The target is a cyclase from Nonomuraea, possibly a single domain of the full protein.

Target sequence: MQRTLIVAKMDAANADAVAALFAKSDASELPHLIGASRRTLFRFHDLYFHLVEAGEDITDGLYKARSTELYKELNTGLSEFISPYDPNWREPKDAMATPFYHWEA

The site combines strands near the target's N terminus, a helical stretch and the loops on either side of that stretch. The binder is a 70-residue minibinder with three helices.

Starting binder: SAEEVMDEFADALFEIAEELGENYDEKFYEAYENFVEKAEKEEGGELLIRQGWFMMITVYFAAYQKKQNQ

This is the structural model for those sequences.
């Protein structure tokens, strides 16, 4: 089980619309096809945080999912509201937060 | 067409994700730059570029997860 925190830009006024897009998608077969198991969205001012938990190798599921109307609908909808955090980004990892401490009970 | 440009970009990203070479993250960005050049020539290019960016981040997440298990 792997956890990733994606950081991007989103106008706060669009949070409900983005949540609705994910709620519809997560009620479908799409998260099971991809291998995602847990999703939480956070907003802070105009920042969007997406904490997702998924399997250790979701490449094949994602490849198959990309051609579905479920994926295309979600991707198109999100693209209207969410954009890169740093307009000068140079690498995909610039959108992913780096963990630097972990504790478990 | 816009669909062909996106499909070509996706194929490139998944190929990089399967190979997982030492500089796969840099290869992702290089593929993105090539995609942007082609996408700018299509109708609705701004939306196409955002859709491609989202797809890239998602495929990169998959590649990152896979790399952690090598």
């Amino acid at each position: 089980m792997q956890r990733t925190l994606i950081v991007a830009k989103m106008d706060a006024a669009n949070a409900d619309a983005v949540a609705a897009l994910f709620a519809k998608s997560d009620a479908s077969e799409l998260p099971h096809l991809i291998g995602a198991s847990r999703r939480t969205l956070f907003r802070f001012h105009d920042l969007y945080f997406h904490l997702v938990e998924a399997g250790e190798d979701i490449t094949d599921g994602l490849y198959k999912a990309r051609s579905t109307e479920l994926y295309k609908e979600l991707n198109t909808g999100l693209s209207e509201f969410i954009s890169p955090y740093d307009p000068n980004w140079r690498e995909p990892k610039d959108a992913m937060a780096t963990p630097f401490y972990h504790w478990e009970a | 067409s816009a669909e062909e440009v996106m499909d070509e970009f996706a194929d490139a990203l998944f190929e990089i994700a399967e190979e997982l070479g030492e500089n796969y993250d840099e290869k992702f960005y290089e593929a993105y730059e090539n995609f942007v050049e082609k996408a700018e020539k299509e109708e609705g290019g701004e939306l196409l570029i955002r859709q491609g960016w989202f797809m890239m981040i998602t495929v990169y997440f998959a590649a990152y997860q896979k790399k952690q298990n090598q």

All structures and binding effects described here are computed, not measured. Each step makes one or two substitutions in the incumbent, the best binder so far.

## Step 1: Asp25 to Ala

Asp25, in binder helix 2, forms a salt bridge with target Lys93 but lies near the like-charged Glu91. The predicted effect of Asp25 to Ala on binding is negative. Alanine only grazes target Glu91 and Pro92, suggesting that the bridge is worth more than the repulsion costs.

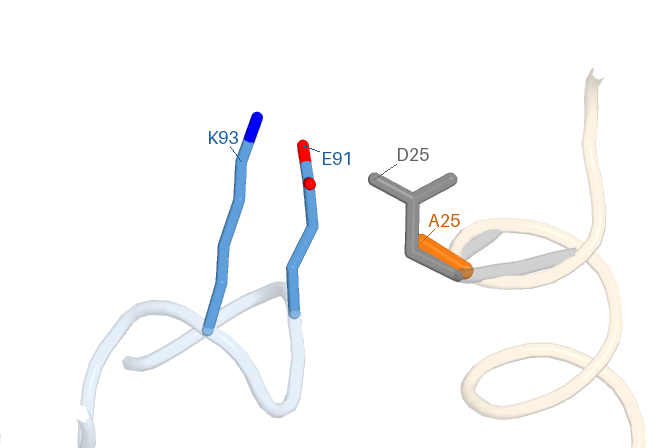
Asp25 to Ala near Glu91 and Lys93, with the old side chain gray, the new one orange and target residues blue. Here and below, any dashes link polar atoms that lie close in one sampled model; a bond that most other predictions lack is treated as absent in the text.

## Step 2: Trp53 to Met, Met56 to Leu

In binder helix 3, Trp53 lies against target Ser83, Pro84, Trp89 and Ala95, and Met56 against Trp89 and Pro92. With both substitutions, the binder is expected to bind worse. Leu56 keeps the same partners, while Met53 reaches only Pro84 and Trp89. Losing the broad indole ring may be responsible, but neither substitution is tested alone.

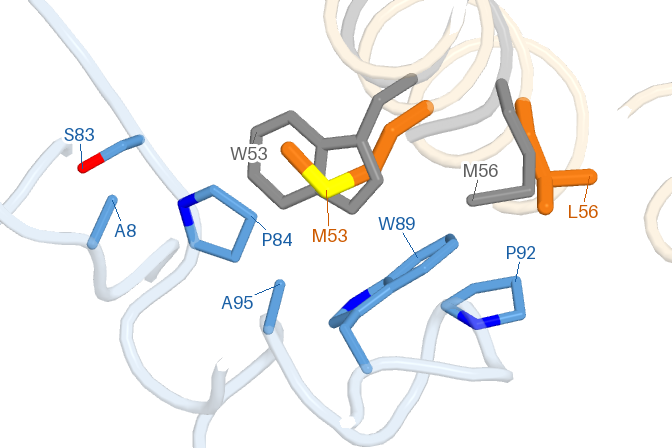
Trp53 to Met and Met56 to Leu beside target Ser83, Pro84, Trp89, Pro92 and Ala95.

## Step 3: Met6 to Tyr, Ala17 to Asp

In binder helix 1, Met6 brushes target Arg66, and Ala17 brushes Thr59. Compared with the incumbent, the pair is predicted to reduce affinity. Tyr6 just reaches target Tyr71 and Asn75, and Asp17 hydrogen-bonds to Thr59, which binder Phe14 stops touching. The new bond may not repay the disturbed packing.

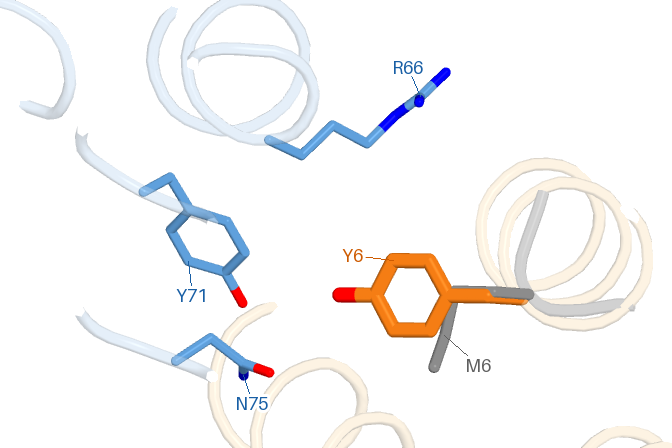
Met6 to Tyr near target Arg66, Tyr71 and Asn75.

## Step 4: Phe14 to Val

Phe14, in binder helix 1, rests on target Thr59, Leu62 and Tyr63. Phe14 to Val is a large predicted loss for binding. The variant cannot be placed reliably on the target, so its contacts are unknown. Valine is probably too short to replace the ring.

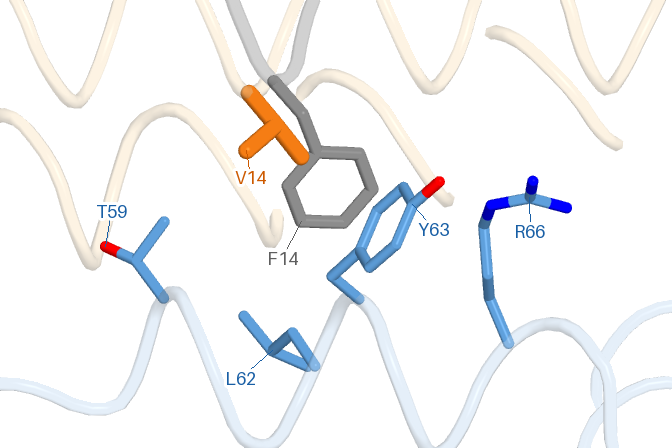
Phe14 to Val with target Thr59, Leu62, Tyr63 and Arg66.

## Step 5: Tyr29 to Pro, Phe61 to Met

Tyr29, in binder helix 2, touches target Trp89 and Arg90, while Phe61, in helix 3, meets Thr4, Val52, Ala54 and Ile58. The double change seems to help predicted binding, and the variant becomes the incumbent. Pro29 sits against target Glu91 and Pro92, and Met61 retains only Thr4. These contacts do not explain the gain, and neither substitution can be credited separately.

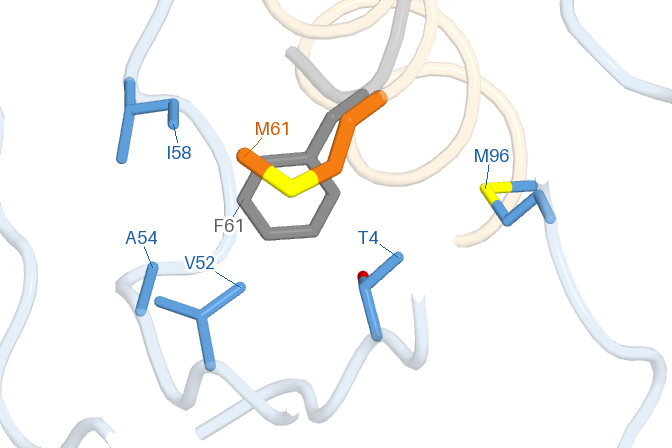
Phe61 to Met among target Thr4, Val52, Ala54, Ile58 and Met96.

## Step 6: Ile57 to Ala

Ile57, in binder helix 3, nestles among target Ile6, Pro92 and Ala95. The Ala57 variant is computed to be strongly affinity-lowering. Alanine makes only a glancing contact with Pro92, and probably leaves a gap in this nonpolar patch.

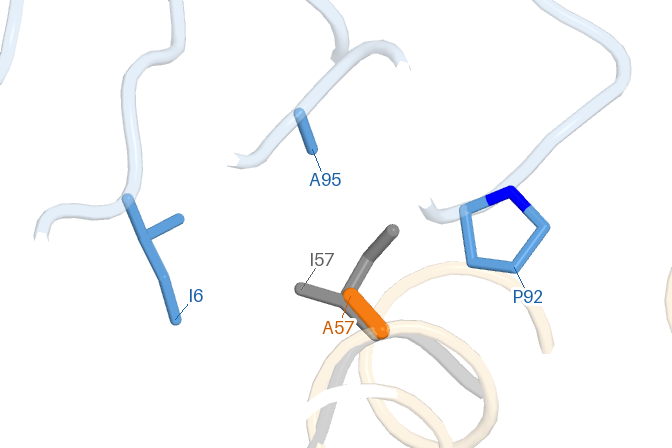
Ile57 to Ala beside target Ile6, Pro92 and Ala95.

## Step 7: Phe54 to Leu

Phe54, in binder helix 3, contacts target Leu78, Ser79 and Ile82. The modelled effect of Phe54 to Leu on binding is positive, so Leu54 joins Pro29 and Met61 in the incumbent. Leucine keeps the same partners, while binder Gln51 settles against target Thr76 and loses a backbone hydrogen bond to Ser79. The smaller side chain may fit more comfortably.

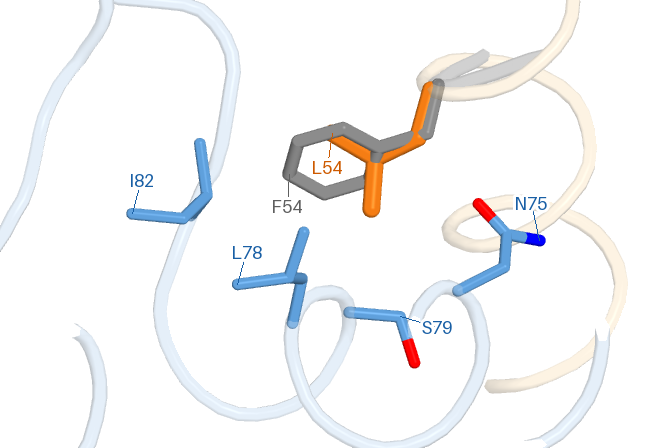
Phe54 to Leu beside target Asn75, Leu78, Ser79 and Ile82.

## Step 8: Thr58 to Lys

Thr58, in binder helix 3, leans on target Leu62. As for Thr58 to Lys, the binder is expected to bind about as well as before, and the incumbent stays. Lysine keeps Leu62 and reaches target Tyr71. The added packing may be offset by the cost of confining a flexible, charged side chain.

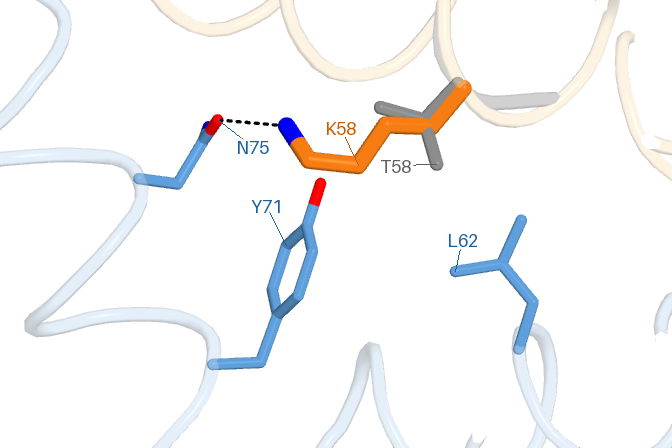
Thr58 to Lys near target Leu62, Tyr71 and Asn75.

## Step 9: Phe14 to Leu, Lys66 to Asn

Binder Phe14 now covers target Arg66 as well as Thr59, Leu62 and Tyr63, and Lys66, in helix 3, touches target Asp57. Together, the substitutions are predicted to reduce affinity sharply. Asn66 hydrogen-bonds to Asp57 and Thr59, but Leu14 loses Thr59, and the salt bridges from binder Asp7 and Asp25 disappear. Step 4 makes the missing ring a likely cause, though Asn66 may contribute.

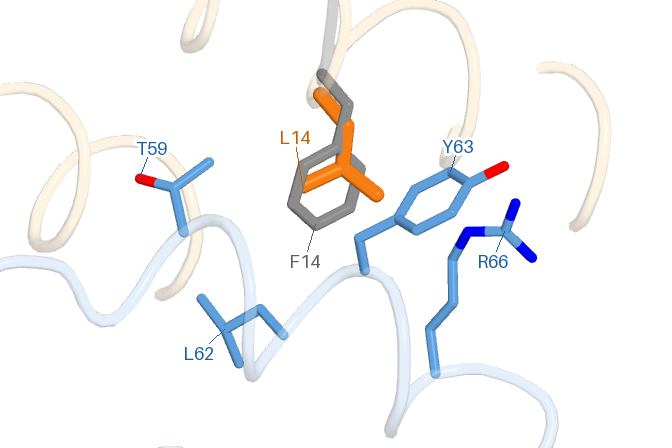
Phe14 to Leu against target Thr59, Leu62, Tyr63 and Arg66.

## Step 10: Tyr60 to Leu

Tyr60, in binder helix 3, spans target Pro92, Lys93 and Met96. Tyr60 to Leu is a large computed loss for binding. Leucine misses Lys93, while binder Trp53 and Ile57 lose target Ala95 and Pro92, respectively. The ring probably helps seat its neighbors as well as supplying its own contacts.

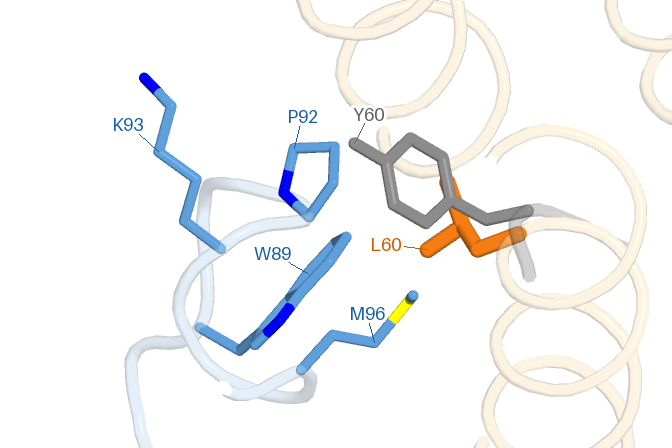
Tyr60 to Leu near target Trp89, Pro92, Lys93 and Met96.

## Step 11: Gln51 to Glu, Leu54 to Phe

In binder helix 3, Gln51 hydrogen-bonds to target Thr76 and, through backbone, to Asn75, while Leu54 touches Leu78, Ser79 and Ile82. The combined change seems to hurt predicted binding. Glu51 keeps the hydrogen bonds, but Phe54 misses Ser79. This agrees with the preference for leucine in step 7, although the new charge may also matter.

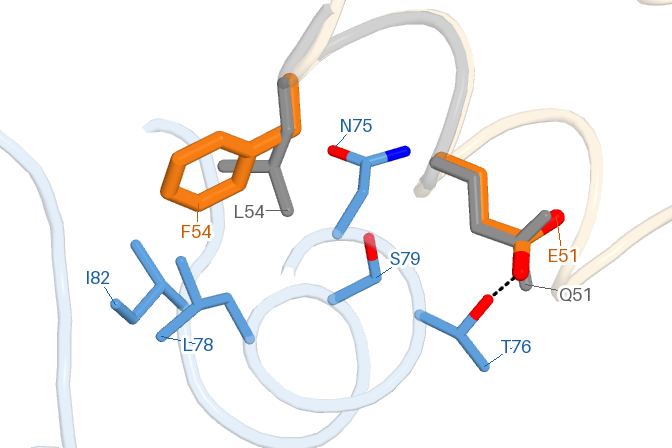
Gln51 to Glu and Leu54 to Phe beside target Asn75, Thr76, Leu78, Ser79 and Ile82.

## Step 12: Phe14 to Tyr

Binder Phe14 lies across target Thr59, Leu62, Tyr63 and Arg66. The Tyr14 variant is computed to be affinity-lowering, though less so than Val14. Tyrosine keeps all these partners and hydrogen-bonds to the Leu62 backbone. The ring apparently preserves the packing, but burying its hydroxyl may cost more than the bond returns.

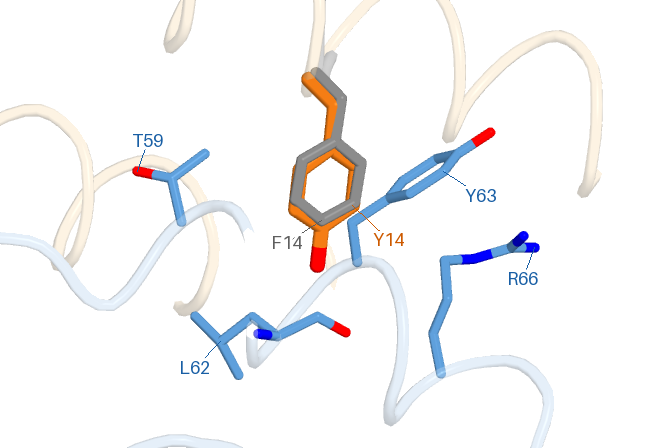
Phe14 to Tyr against target Thr59, Leu62, Tyr63 and Arg66.

## Step 13: Ile57 to Val

Binder Ile57 contacts target Ile6, Pro92 and Ala95. The predicted effect of Ile57 to Val on binding is neutral, and isoleucine stays. Valine keeps the same partners, so a branched nonpolar side chain appears sufficient where alanine is too small.

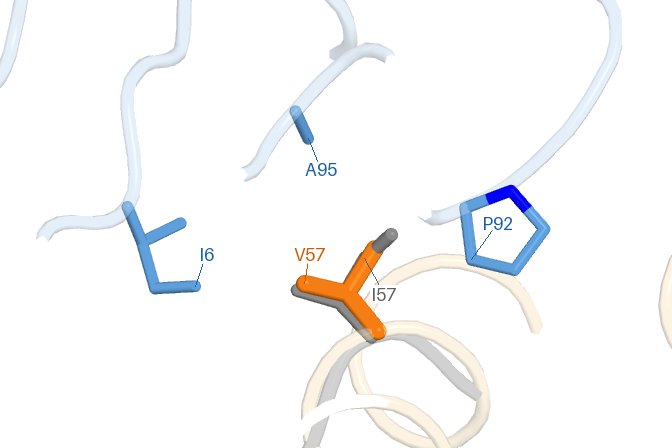
Ile57 to Val beside target Ile6, Pro92 and Ala95.

## Step 14: Tyr32 to Phe

Tyr32, in binder helix 2, rests against target Trp89. With Tyr32 to Phe, the binder is expected to bind worse. The ring still meets Trp89, but binder Trp53 loses target Ala95. The hydroxyl may help position nearby side chains, though the contacts show no direct role for it.

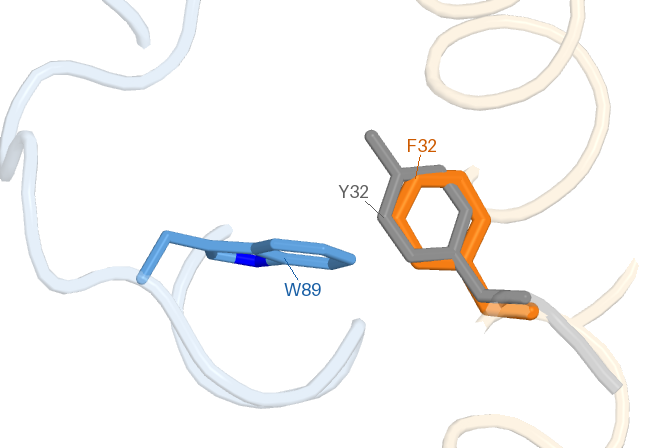
Tyr32 to Phe beside target Trp89.

## Step 15: Phe14 to Ile

Binder Phe14 stretches from target Thr59 over Leu62 and Tyr63 to Arg66. Compared with the incumbent, Phe14 to Ile is predicted to reduce affinity greatly. Isoleucine holds only Leu62 and Tyr63, and binder Asp7 loses its salt bridge to Arg66. Every aliphatic replacement tried here accompanies a large drop, suggesting that this surface needs a ring's breadth.

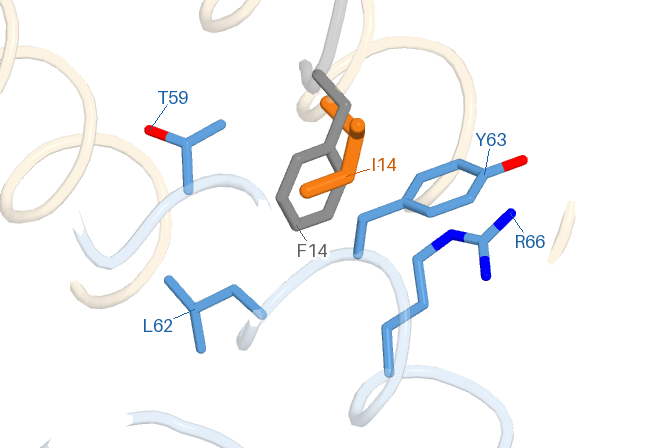
Phe14 to Ile against target Thr59, Leu62, Tyr63 and Arg66.

## Step 16: Asp7 to Asn

Asp7, in binder helix 1, forms a salt bridge with target Arg66. Asp7 to Asn is binding-neutral in the model and is not kept. Asparagine hydrogen-bonds to the same arginine, so a polar partner seems to suffice without the charge.

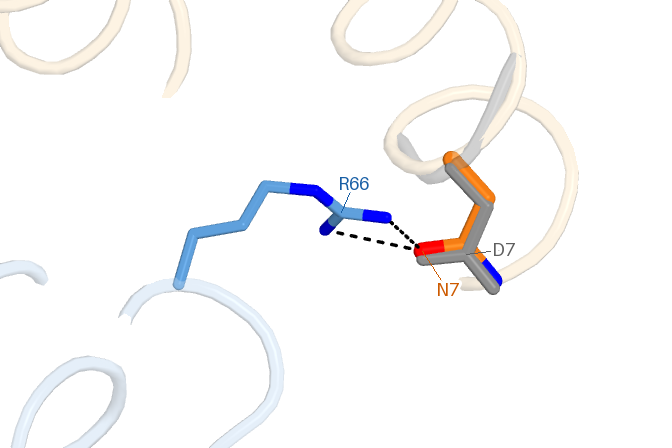
Asp7 to Asn beside target Arg66.

## Step 17: Met55 to Leu

Met55, in binder helix 3, only skims target Arg66, Tyr71 and Asn75. The Met55 to Leu change seems to do little to predicted binding, and methionine stays. Leucine sits against Tyr71, a contact that is perhaps too peripheral to matter.

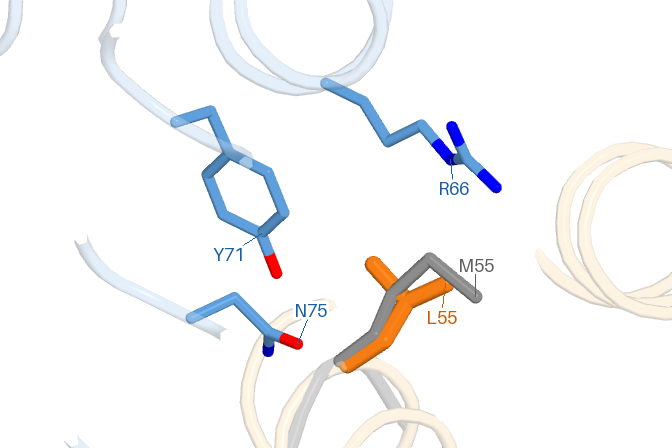
Met55 to Leu near target Arg66, Tyr71 and Asn75.

## What the target wants from a binder

The best design is the incumbent from step 7, carrying Tyr29 to Pro, Phe54 to Leu and Phe61 to Met. It is predicted to bind far better than the start, with a confidently modelled interface.

Final binder: SAEEVMDEFADALFEIAEELGENYDEKFPEAYENFVEKAEKEEGGELLIRQGWLMMITVYMAAYQKKQNQ

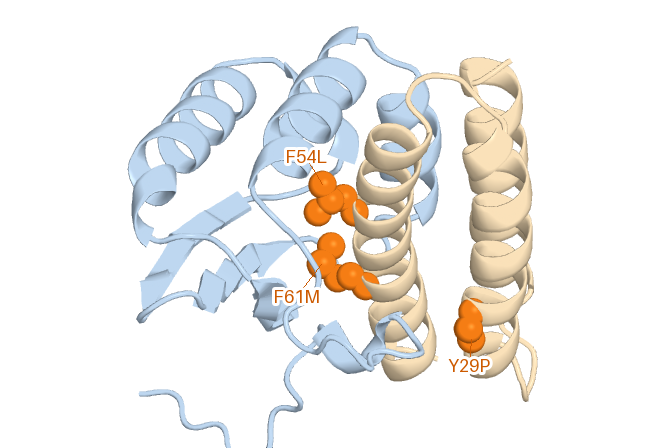
The final complex, with the target pale blue, the binder pale orange and side chains that differ from the start as orange spheres.

The predictions favor an interface carried by binder positions 14, 57 and 60. Position 14 prefers phenylalanine over the target helix around Leu62 and Tyr63. Position 57 needs isoleucine or valine against target Ile6, Pro92 and Ala95, and position 60 prefers tyrosine to leucine along target Pro92, Lys93 and Met96.

Around this core, the models favor binder Leu54 against target Leu78 and Ile82, Tyr32 beside target Trp89, and Asp25 paired with target Lys93. Binder Pro29 with Met61, and Trp53 with Met56, are supported only as pairs. Positions 7, 55 and 58 tolerate the alternatives tried.

The predictions argue against aliphatic residues at 14, alanine at 57, leucine at 60, and giving up established packing for a new hydrogen bond.